# An antibody Fv against a stress-response A/B barrel domain-containing protein

The target is a stress-response A/B barrel domain-containing protein from the Terrabacteria group.

Target sequence: MIVHIVLFKWTEEATPEAIAGALEGLGQLKAKIPGIIDLSCGTNFSERSQGFQHGLVVKFTDKTALEAYTPHPDHQAVVQNLIKPILAEILAVDYEV

Starting Fv: VH: QVQLVQSGAEVKKPGASVKVSCKASGYSSTKLEINWMRQAPGQGLEWMGWISHIFGMPTYADKFQGRVTFTLDTSISTAYMELSRLRSDDTAVYYCARMEPGPYNPFDYWGQGTLVTVSS VL: DVVMTQSPLSLPVTLGQPASISCRSSQSLLFFGGNDLLHWYLQKPGQSPQLLIYLASKRASGVPDRFSGSGSGTDFTLKISRVEAEDVGVYYCMQSIQGPYTFGQGTKLEIK

The two are predicted to dock like this:
Amino acid sequence: MIVHIVLFKWTEEATPEAIAGALEGLGQLKAKIPGIIDLSCGTNFSERSQGFQHGLVVKFTDKTALEAYTPHPDHQAVVQNLIKPILAEILAVDYEV
Amino acid sequence: QVQLVQSGAEVKKPGASVKVSCKASGYSSTKLEINWMRQAPGQGLEWMGWISHIFGMPTYADKFQGRVTFTLDTSISTAYMELSRLRSDDTAVYYCARMEPGPYNPFDYWGQGTLVTVSS
Amino acid sequence: DVVMTQSPLSLPVTLGQPASISCRSSQSLLFFGGNDLLHWYLQKPGQSPQLLIYLASKRASGVPDRFSGSGSGTDFTLKISRVEAEDVGVYYCMQSIQGPYTFGQGTKLEIK
Repeated sequence: MIVHIVLFKWTEEATPEAIAGALEGLGQLKAKIPGIIDLSCGTNFSERSQGFQHGLVVKFTDKTALEAYTPHPDHQAVVQNLIKPILAEILAVDYEV
Repeated sequence: QVQLVQSGAEVKKPGASVKVSCKASGYSSTKLEINWMRQAPGQGLEWMGWISHIFGMPTYADKFQGRVTFTLDTSISTAYMELSRLRSDDTAVYYCARMEPGPYNPFDYWGQGTLVTVSS
Repeated sequence: DVVMTQSPLSLPVTLGQPASISCRSSQSLLFFGGNDLLHWYLQKPGQSPQLLIYLASKRASGVPDRFSGSGSGTDFTLKISRVEAEDVGVYYCMQSIQGPYTFGQGTKLEIK
């Protein structure tokens, strides 16, 4: 099983509506992309956030599923159309369990 | 001061491949995002896709899917566009443009362009 | 794909006179929170495009205040209050609301 973790820091110009749109788009990917065991995203309420405002966790059946997810058209559309316009910084962690 | 410097003009025969380089300099950041456009003689601009250091993978416009490859060498801050199975209608000036993470990502810096001529 | 339509395609103007260029999109460019993802570029003869206006109305750094952008949704306008000789070239609008990013056909501005 592969765990894919992503932390987002949005630009100062990002509105609450734009952020909500990006998170909704991410949330819809589980139903659209095969090989996702679980997907969740939410607000970072940690005092040790370093300014990262939201997190995404995606669990994949295996490494092949992660490799297929990355170029998948639905994932690419969320990245390009919803995340990129408001993204200031991203941090990703991938590990196997 | 951000600059994008592209490789020189190329002349190719139909069926060949071309690889255009785009070197970015003047960065205070390691976040390199490059978009590729082309402009046929006397025609408008056409977006071909983009590659990002942050996302680690390219996105291609459907028209070019299967013929174009974007790569990125972050150690030398250089992006590459390779177009294969060239046709005469691929004759164009090819541009790279930088998109820095920021408010709504306009193309704020462009390379000087690379003329690729495809003729028999 | 989002189709961008510019009008006019050719724009001869007398020096010192105003100029206006229209850009229309096949769908709304209004992003969540109220920004229009519409940008204007000038390509001077023999040069690469340069950014003039971003987010429909914001001037890029170093762009003279005689350039202004307006509009929202599907209808956008670039205005030049007094055309100068250095303004000659082809003007493009571009949308970044969704991939593939698309440009208008271009408007060639020339001095009469």

All structures and outcomes here are computed predictions, and none is confirmed by experiment.

## The light chain against the target's helices

The first candidate changes F to S at position L:32 and is predicted to bind far worse than the start. (H: and L: mark the binder's heavy and light chains, each numbered sequentially; target residues have no prefix.) In CDR-L1, L:F32 lies against the helical residues E17, A18, G21 and L82. With serine the complex has no reliable arrangement, probably because a small polar group cannot cover this largely nonpolar patch.

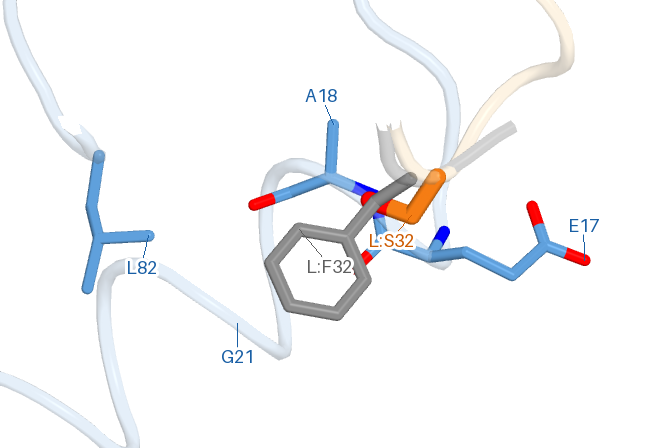
F (gray) to S (orange) at L:32, laid onto the earlier pose, with target residues E17, A18, G21 and L82 in blue. In every panel, a dashed line is a polar contact in that particular model; only those that persist from model to model count as bonds in the text.

Made from the start again, F to I at position L:32 is predicted to destabilize the complex greatly. Its placement is also uncertain, so hydrophobicity alone seems insufficient. A flat ring may suit the shallow surface at A18 and G21 better than a branched chain.

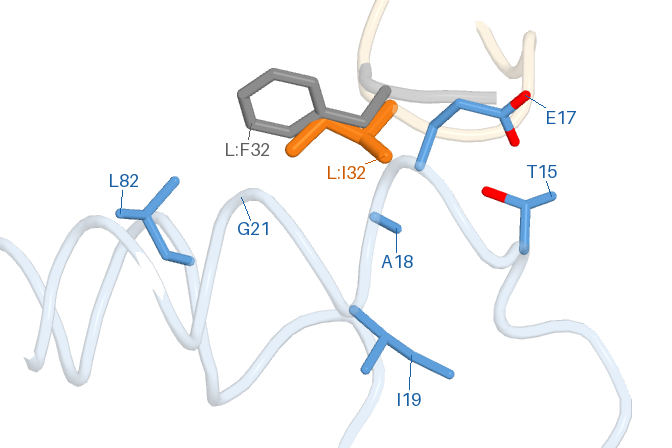
F to I at L:32, overlaid on the earlier pose near E17, A18, G21 and L82.

With Y to H at position L:101, predicted binding is far worse. This CDR-L3 tyrosine rests on Q80, and the variant has no dependable pose. The smaller, more polar imidazole may be a poor substitute for a six-membered ring.

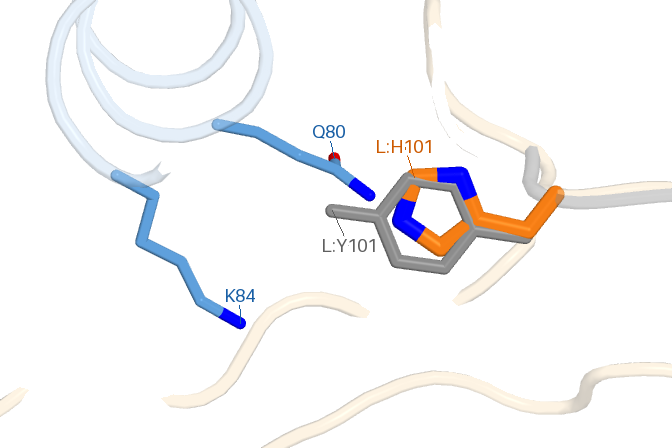
Y to H at L:101, set on the earlier pose beside Q80 and K84.

## CDR-H3 and the loop around K84

Changing P to G at position H:103 is predicted to stabilize the complex, and this becomes the best design so far. Proline leaned on E13, whereas glycine only grazes K84 and P85. Next door, H:G102 gains a backbone-to-backbone hydrogen bond with L87. H:Y104 now lies against E13, giving up its contact with I86 and its hydrogen bonds to the backbones of E13 and P85. Removing proline's constraint plausibly lets the loop settle differently.

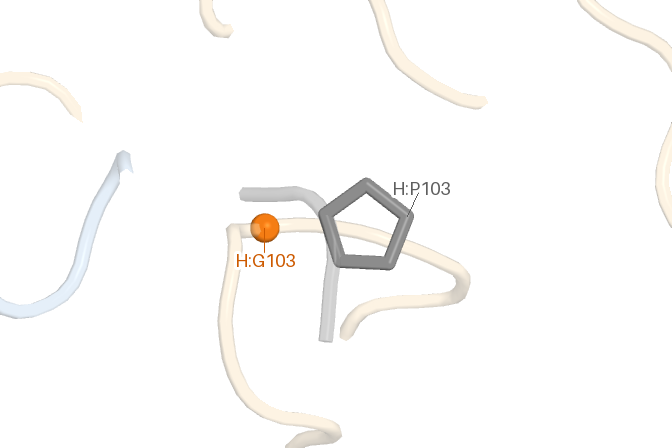
P to G at H:103, with the old binder laid onto the new pose and no target residue near enough to draw.

The next candidate pairs G to S at position H:102 with F to I at position L:32 and is predicted to bind far worse than the best design so far. No clear pose emerges. H:G102 had been hydrogen-bonded to the backbones of K84 and L87, but isoleucine was already damaging alone, so the serine's effect is unknown.

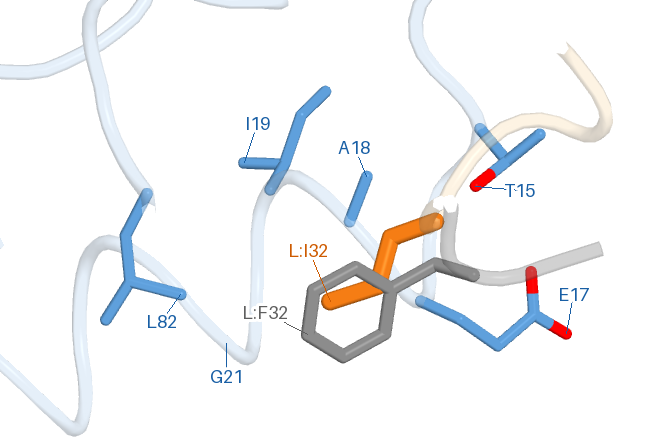
F to I at L:32, placed on the earlier pose among E17, A18, G21 and L82.

Together, G to S at position H:56 and M to R at position H:99 are predicted to destabilize the complex severely, leaving its geometry unresolved. H:G56 had no lasting contact, while H:M99 touched K84. Arginine would bring positive charge toward that lysine, a likely cause, though neither mutation is tested separately.

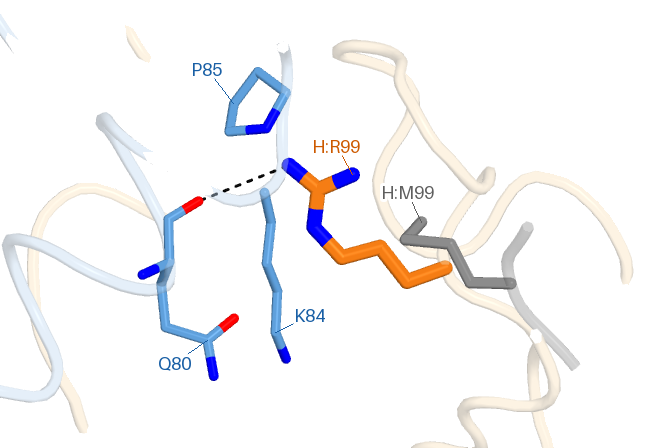
M to R at H:99, with Q80, K84 and P85.

## The aromatic contacts and their neighbours

F to Y at position L:31 is predicted to bind worse. The phenylalanine, in CDR-L1, contacts A18, L82, P85 and I86. Tyrosine keeps A18 and P85 and hydrogen-bonds to the backbones of N81 and L82, but loses the packing against L82 and I86. The new bonds apparently do not repay that loss and the cost of taking a hydroxyl out of water.

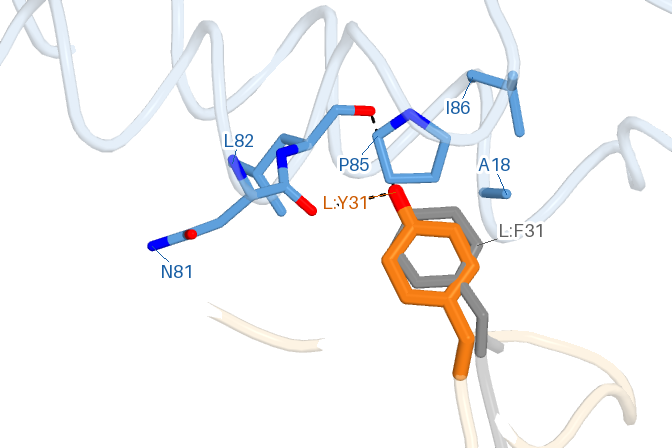
F to Y at L:31, amid A18, N81, L82, P85 and I86.

F to W at position H:55 leaves predicted binding about the same, so phenylalanine stays. This CDR-H2 residue meets V79, L87 and I90. The larger indole also reaches I83 and K84, and H:Y104 picks up T11. There seems to be room for a bigger ring, but the added contacts bring no evident benefit.

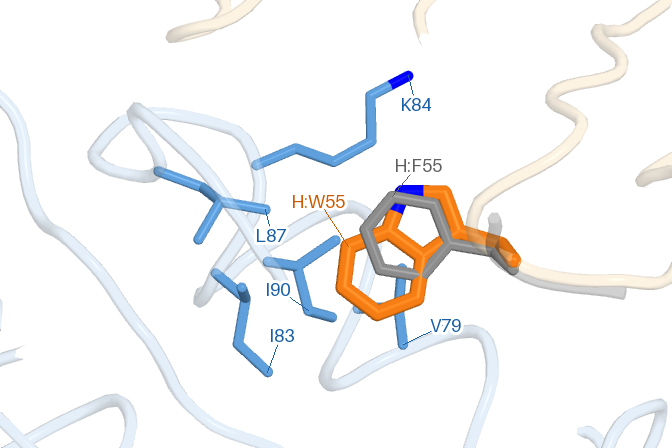
F to W at H:55, facing V79, I83, K84, L87 and I90.

A candidate with M to L at position H:57 and F to G at position L:32 is predicted to bind worse. Leucine, in CDR-H2, retains T70 and adds P71. Glycine exchanges the ring's whole helical patch for a backbone hydrogen bond to T15, and H:F55 loses I90. Given the earlier L:32 variants, the missing ring is the likelier cause.

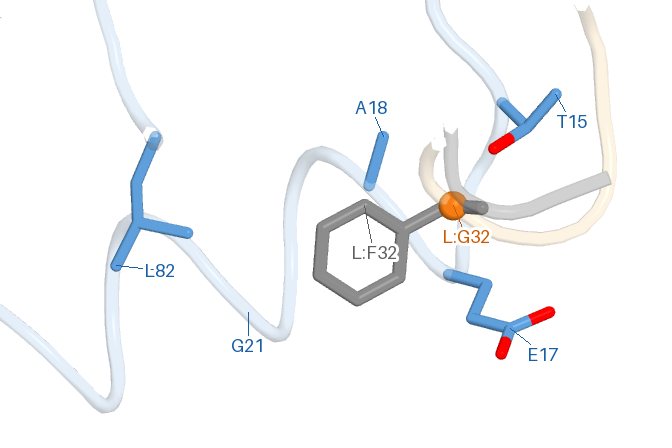
F to G at L:32, with T15, E17, A18, G21 and L82.

Combining M to Q at position H:57 with G to Q at position H:102 is predicted to destabilize the complex strongly. These mutations alter the residues touching T70 and pairing with the K84 and L87 backbones, and the Fv can no longer be placed reliably. A side chain at H:102 might obstruct that close backbone approach.

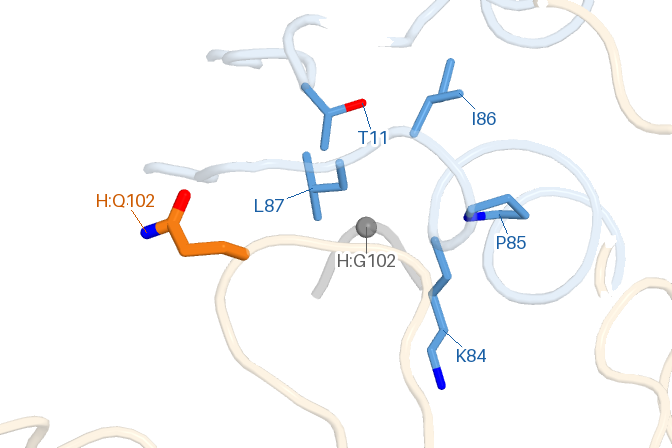
G to Q at H:102, superposed on the earlier pose near T11, K84, P85 and L87.

F to L at position H:55, M to S at position H:57 and P to A at position H:106 jointly give far worse predicted binding, without a trustworthy structure. Leucine may cover V79, L87 and I90 less well than a ring. H:P106 had no persistent target contact, though it could help shape CDR-H3.

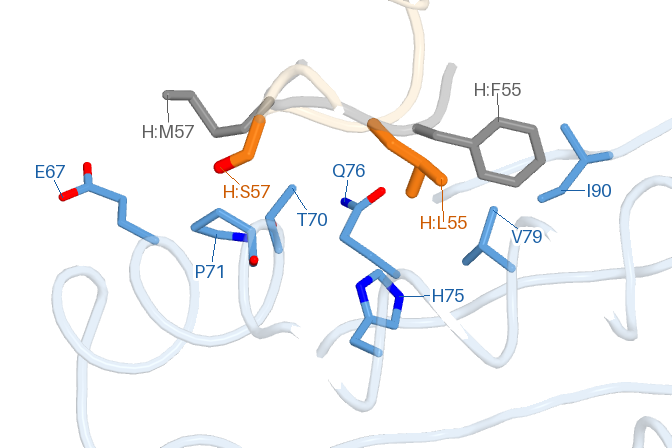
F to L at H:55 and M to S at H:57, on the earlier pose with T70, Q76, V79 and I90.

Another candidate carries M to D at position H:57, Y to E at position H:104 and N to S at position L:35, and is predicted to bind far worse. Its pose is undetermined. H:Y104 had rested on E13 and hydrogen-bonded to it, so glutamate might be repelled there. Aspartate also puts a charge beside T70, while L:N35 had only brushed E13. Their contributions cannot be separated.

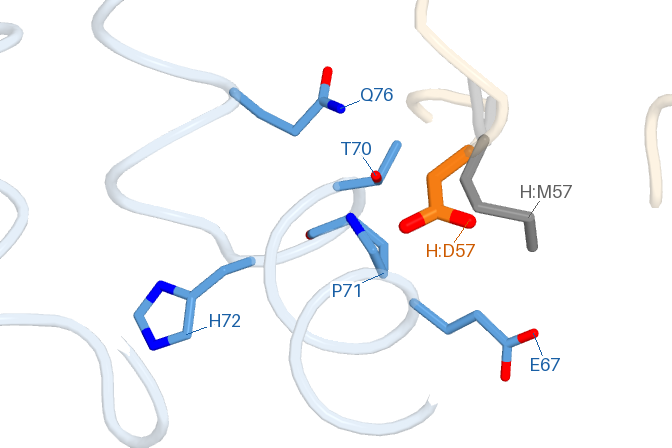
M to D at H:57, laid onto the earlier pose near E67, T70, P71 and Q76.

F to V at position H:55 plus Y to M at position L:101 is predicted to destabilize the complex greatly. No convincing binding mode remains. Rings disappear from both the V79, L87 and I90 patch and the Q80 contact, and either loss could be responsible.

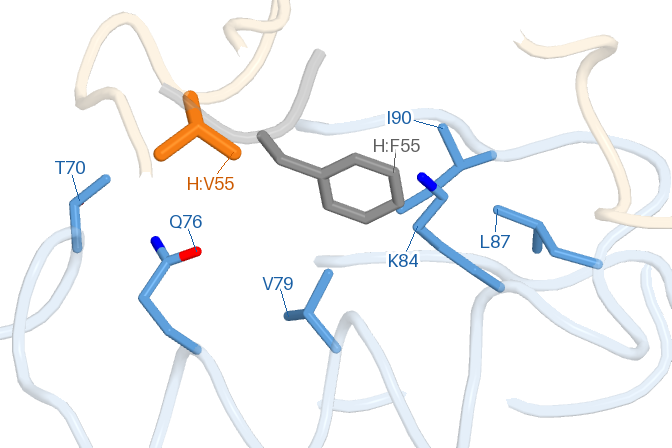
F to V at H:55, overlaid on the earlier pose by V79, L87 and I90.

On its own, Y to F at position L:101 makes little difference to predicted binding and is not carried forward. Either residue lies against Q80. Set beside the histidine result, this suggests that the six-membered ring matters more than the hydroxyl.

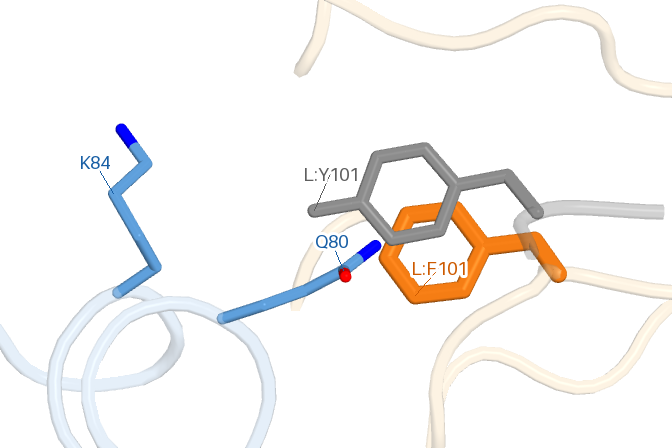
Y to F at L:101, next to Q80 and K84.

## The T70 edge and the charges at K84 and E13

M to S at position H:57, made alone, is predicted to bind better and becomes the best design so far. Serine keeps T70 and adds P71. Elsewhere, L:Q98 gains contact with N81 and L:Y101 a hydrogen bond to K84, so the benefit may come from a small reseating of the Fv. The earlier three-mutation candidate containing this serine therefore probably suffered from its other changes.

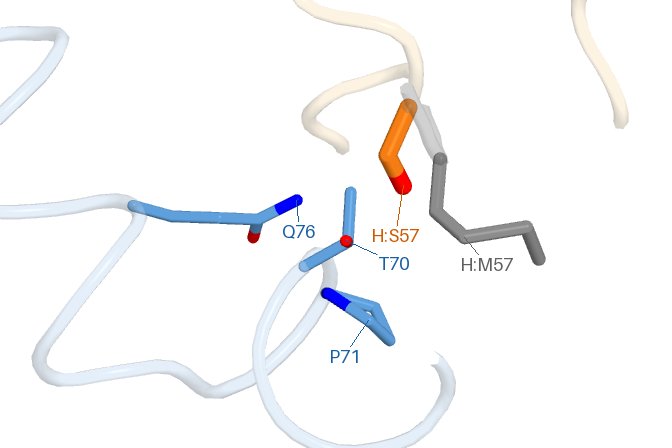
M to S at H:57, beside T70, P71 and Q76.

Adding M to D at position H:99 and K to R at position L:58 is predicted to stabilize the complex, and both are kept. H:M99 had by now only a glancing contact with K84, whereas aspartate forms a salt bridge to it. In CDR-L2, L:K58 had no regular partner, but arginine bridges to E13. H:K31 also gains a salt bridge with E89, while H:Y104 moves from E13 to P85 and H:G102 loses its bond to L87. Charge complementarity is a reasonable explanation, although neither mutation can take sole credit.

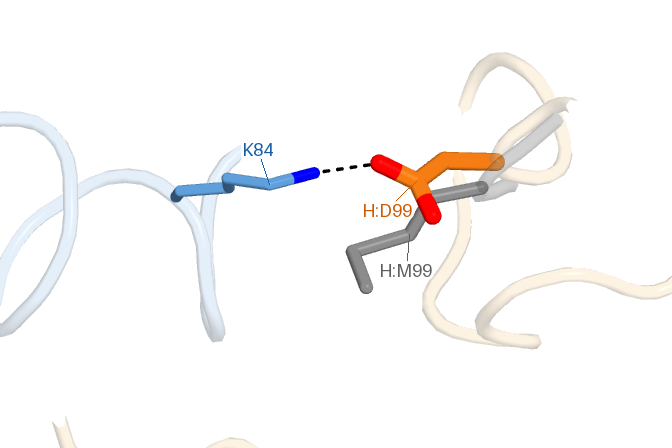
M to D at H:99, opposite K84.

With E to D at position H:33, S to M at position H:57 and G to K at position H:103, the Fv is predicted to bind better, making it the best design so far. The shorter acid in CDR-H1 loses its salt bridge to K84. Lysine finds no lasting partner where glycine had skimmed T11. The restored methionine spans T70, Q76 and V79 in place of T70 and P71.

H:F55 also gains I83, H:T59 meets Q76 and L:R58 settles against E13, while H:K31 loses its bridge to E89. Broader packing may outweigh the lost salt bridges, but the contacts do not reveal which mutation helps, especially as serine outdid methionine in the earlier background.

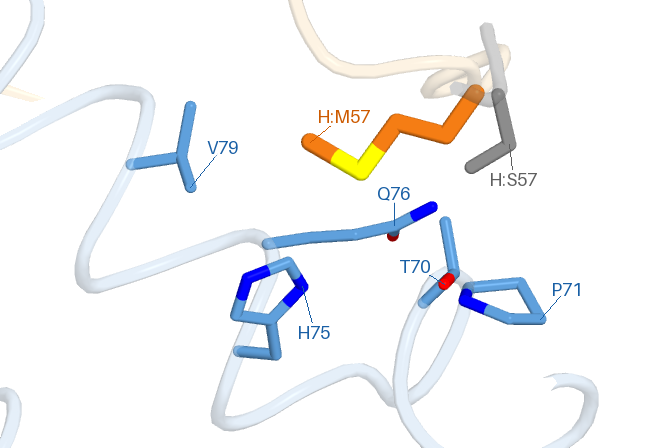
S to M at H:57, with T70, P71, H75, Q76 and V79.

G to E at position H:56, D to L at position H:99 and G to R at position H:102 are together predicted to destabilize the complex severely, and are not kept. The pose becomes uncertain. Leucine cannot preserve the salt bridge to K84, and arginine adds positive charge nearby. Both glycines sat near the target, H:G56 by T70 and H:G102 by T11 and A88, so crowding may contribute too.

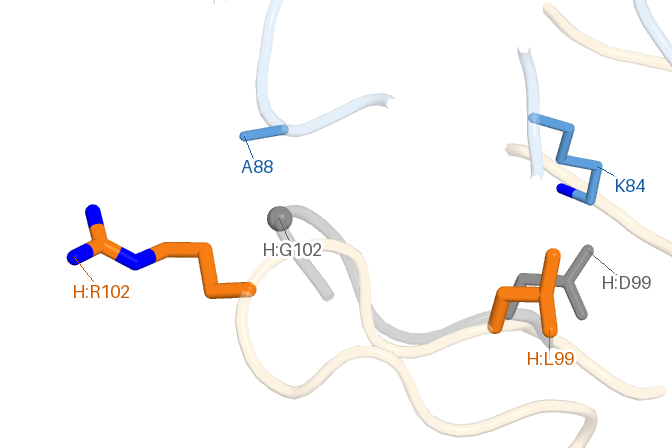
D to L at H:99 and G to R at H:102, on the earlier pose with K84 and A88.

## The whole interface

The best design overall is predicted to bind far better than the start, with a confidently modelled interface. Its net mutations are E to D at position H:33, M to D at position H:99, P to K at position H:103 and K to R at position L:58.

Final Fv: VH: QVQLVQSGAEVKKPGASVKVSCKASGYSSTKLDINWMRQAPGQGLEWMGWISHIFGMPTYADKFQGRVTFTLDTSISTAYMELSRLRSDDTAVYYCARDEPGKYNPFDYWGQGTLVTVSS VL: DVVMTQSPLSLPVTLGQPASISCRSSQSLLFFGGNDLLHWYLQKPGQSPQLLIYLASRRASGVPDRFSGSGSGTDFTLKISRVEAEDVGVYYCMQSIQGPYTFGQGTKLEIK

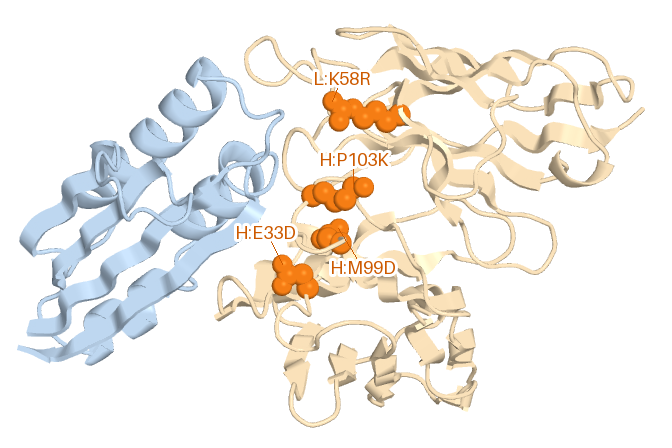
The whole final complex, with the target pale blue, the binder pale orange and the side chains that differ from the start as orange spheres.

The predictions favor aromatic rings over this target's helices and the adjoining loop. L:F32 covers E17, A18, G21 and L82, while L:F31 covers A18, L82, P85 and I86. Tyrosine or phenylalanine at L:101 suits Q80, and phenylalanine or tryptophan at H:55 suits the patch around V79 and L87. H:W50, H:I54 and H:Y104 add packing, though none is varied alone.

Around these rings, the predictions favor complementary charges, seen together as aspartate at H:99 facing K84 and arginine at L:58 facing E13. They accept serine or methionine at H:57 depending on context, and glycine or lysine in place of proline at H:103.

They disfavor losing the ring at L:32, adding a hydroxyl at L:31 and placing histidine at L:101. On the weaker evidence of combined mutations, they also argue against aliphatic residues at H:55, arginine or leucine at H:99, glutamate at H:104, and replacing the glycines at H:56 and H:102.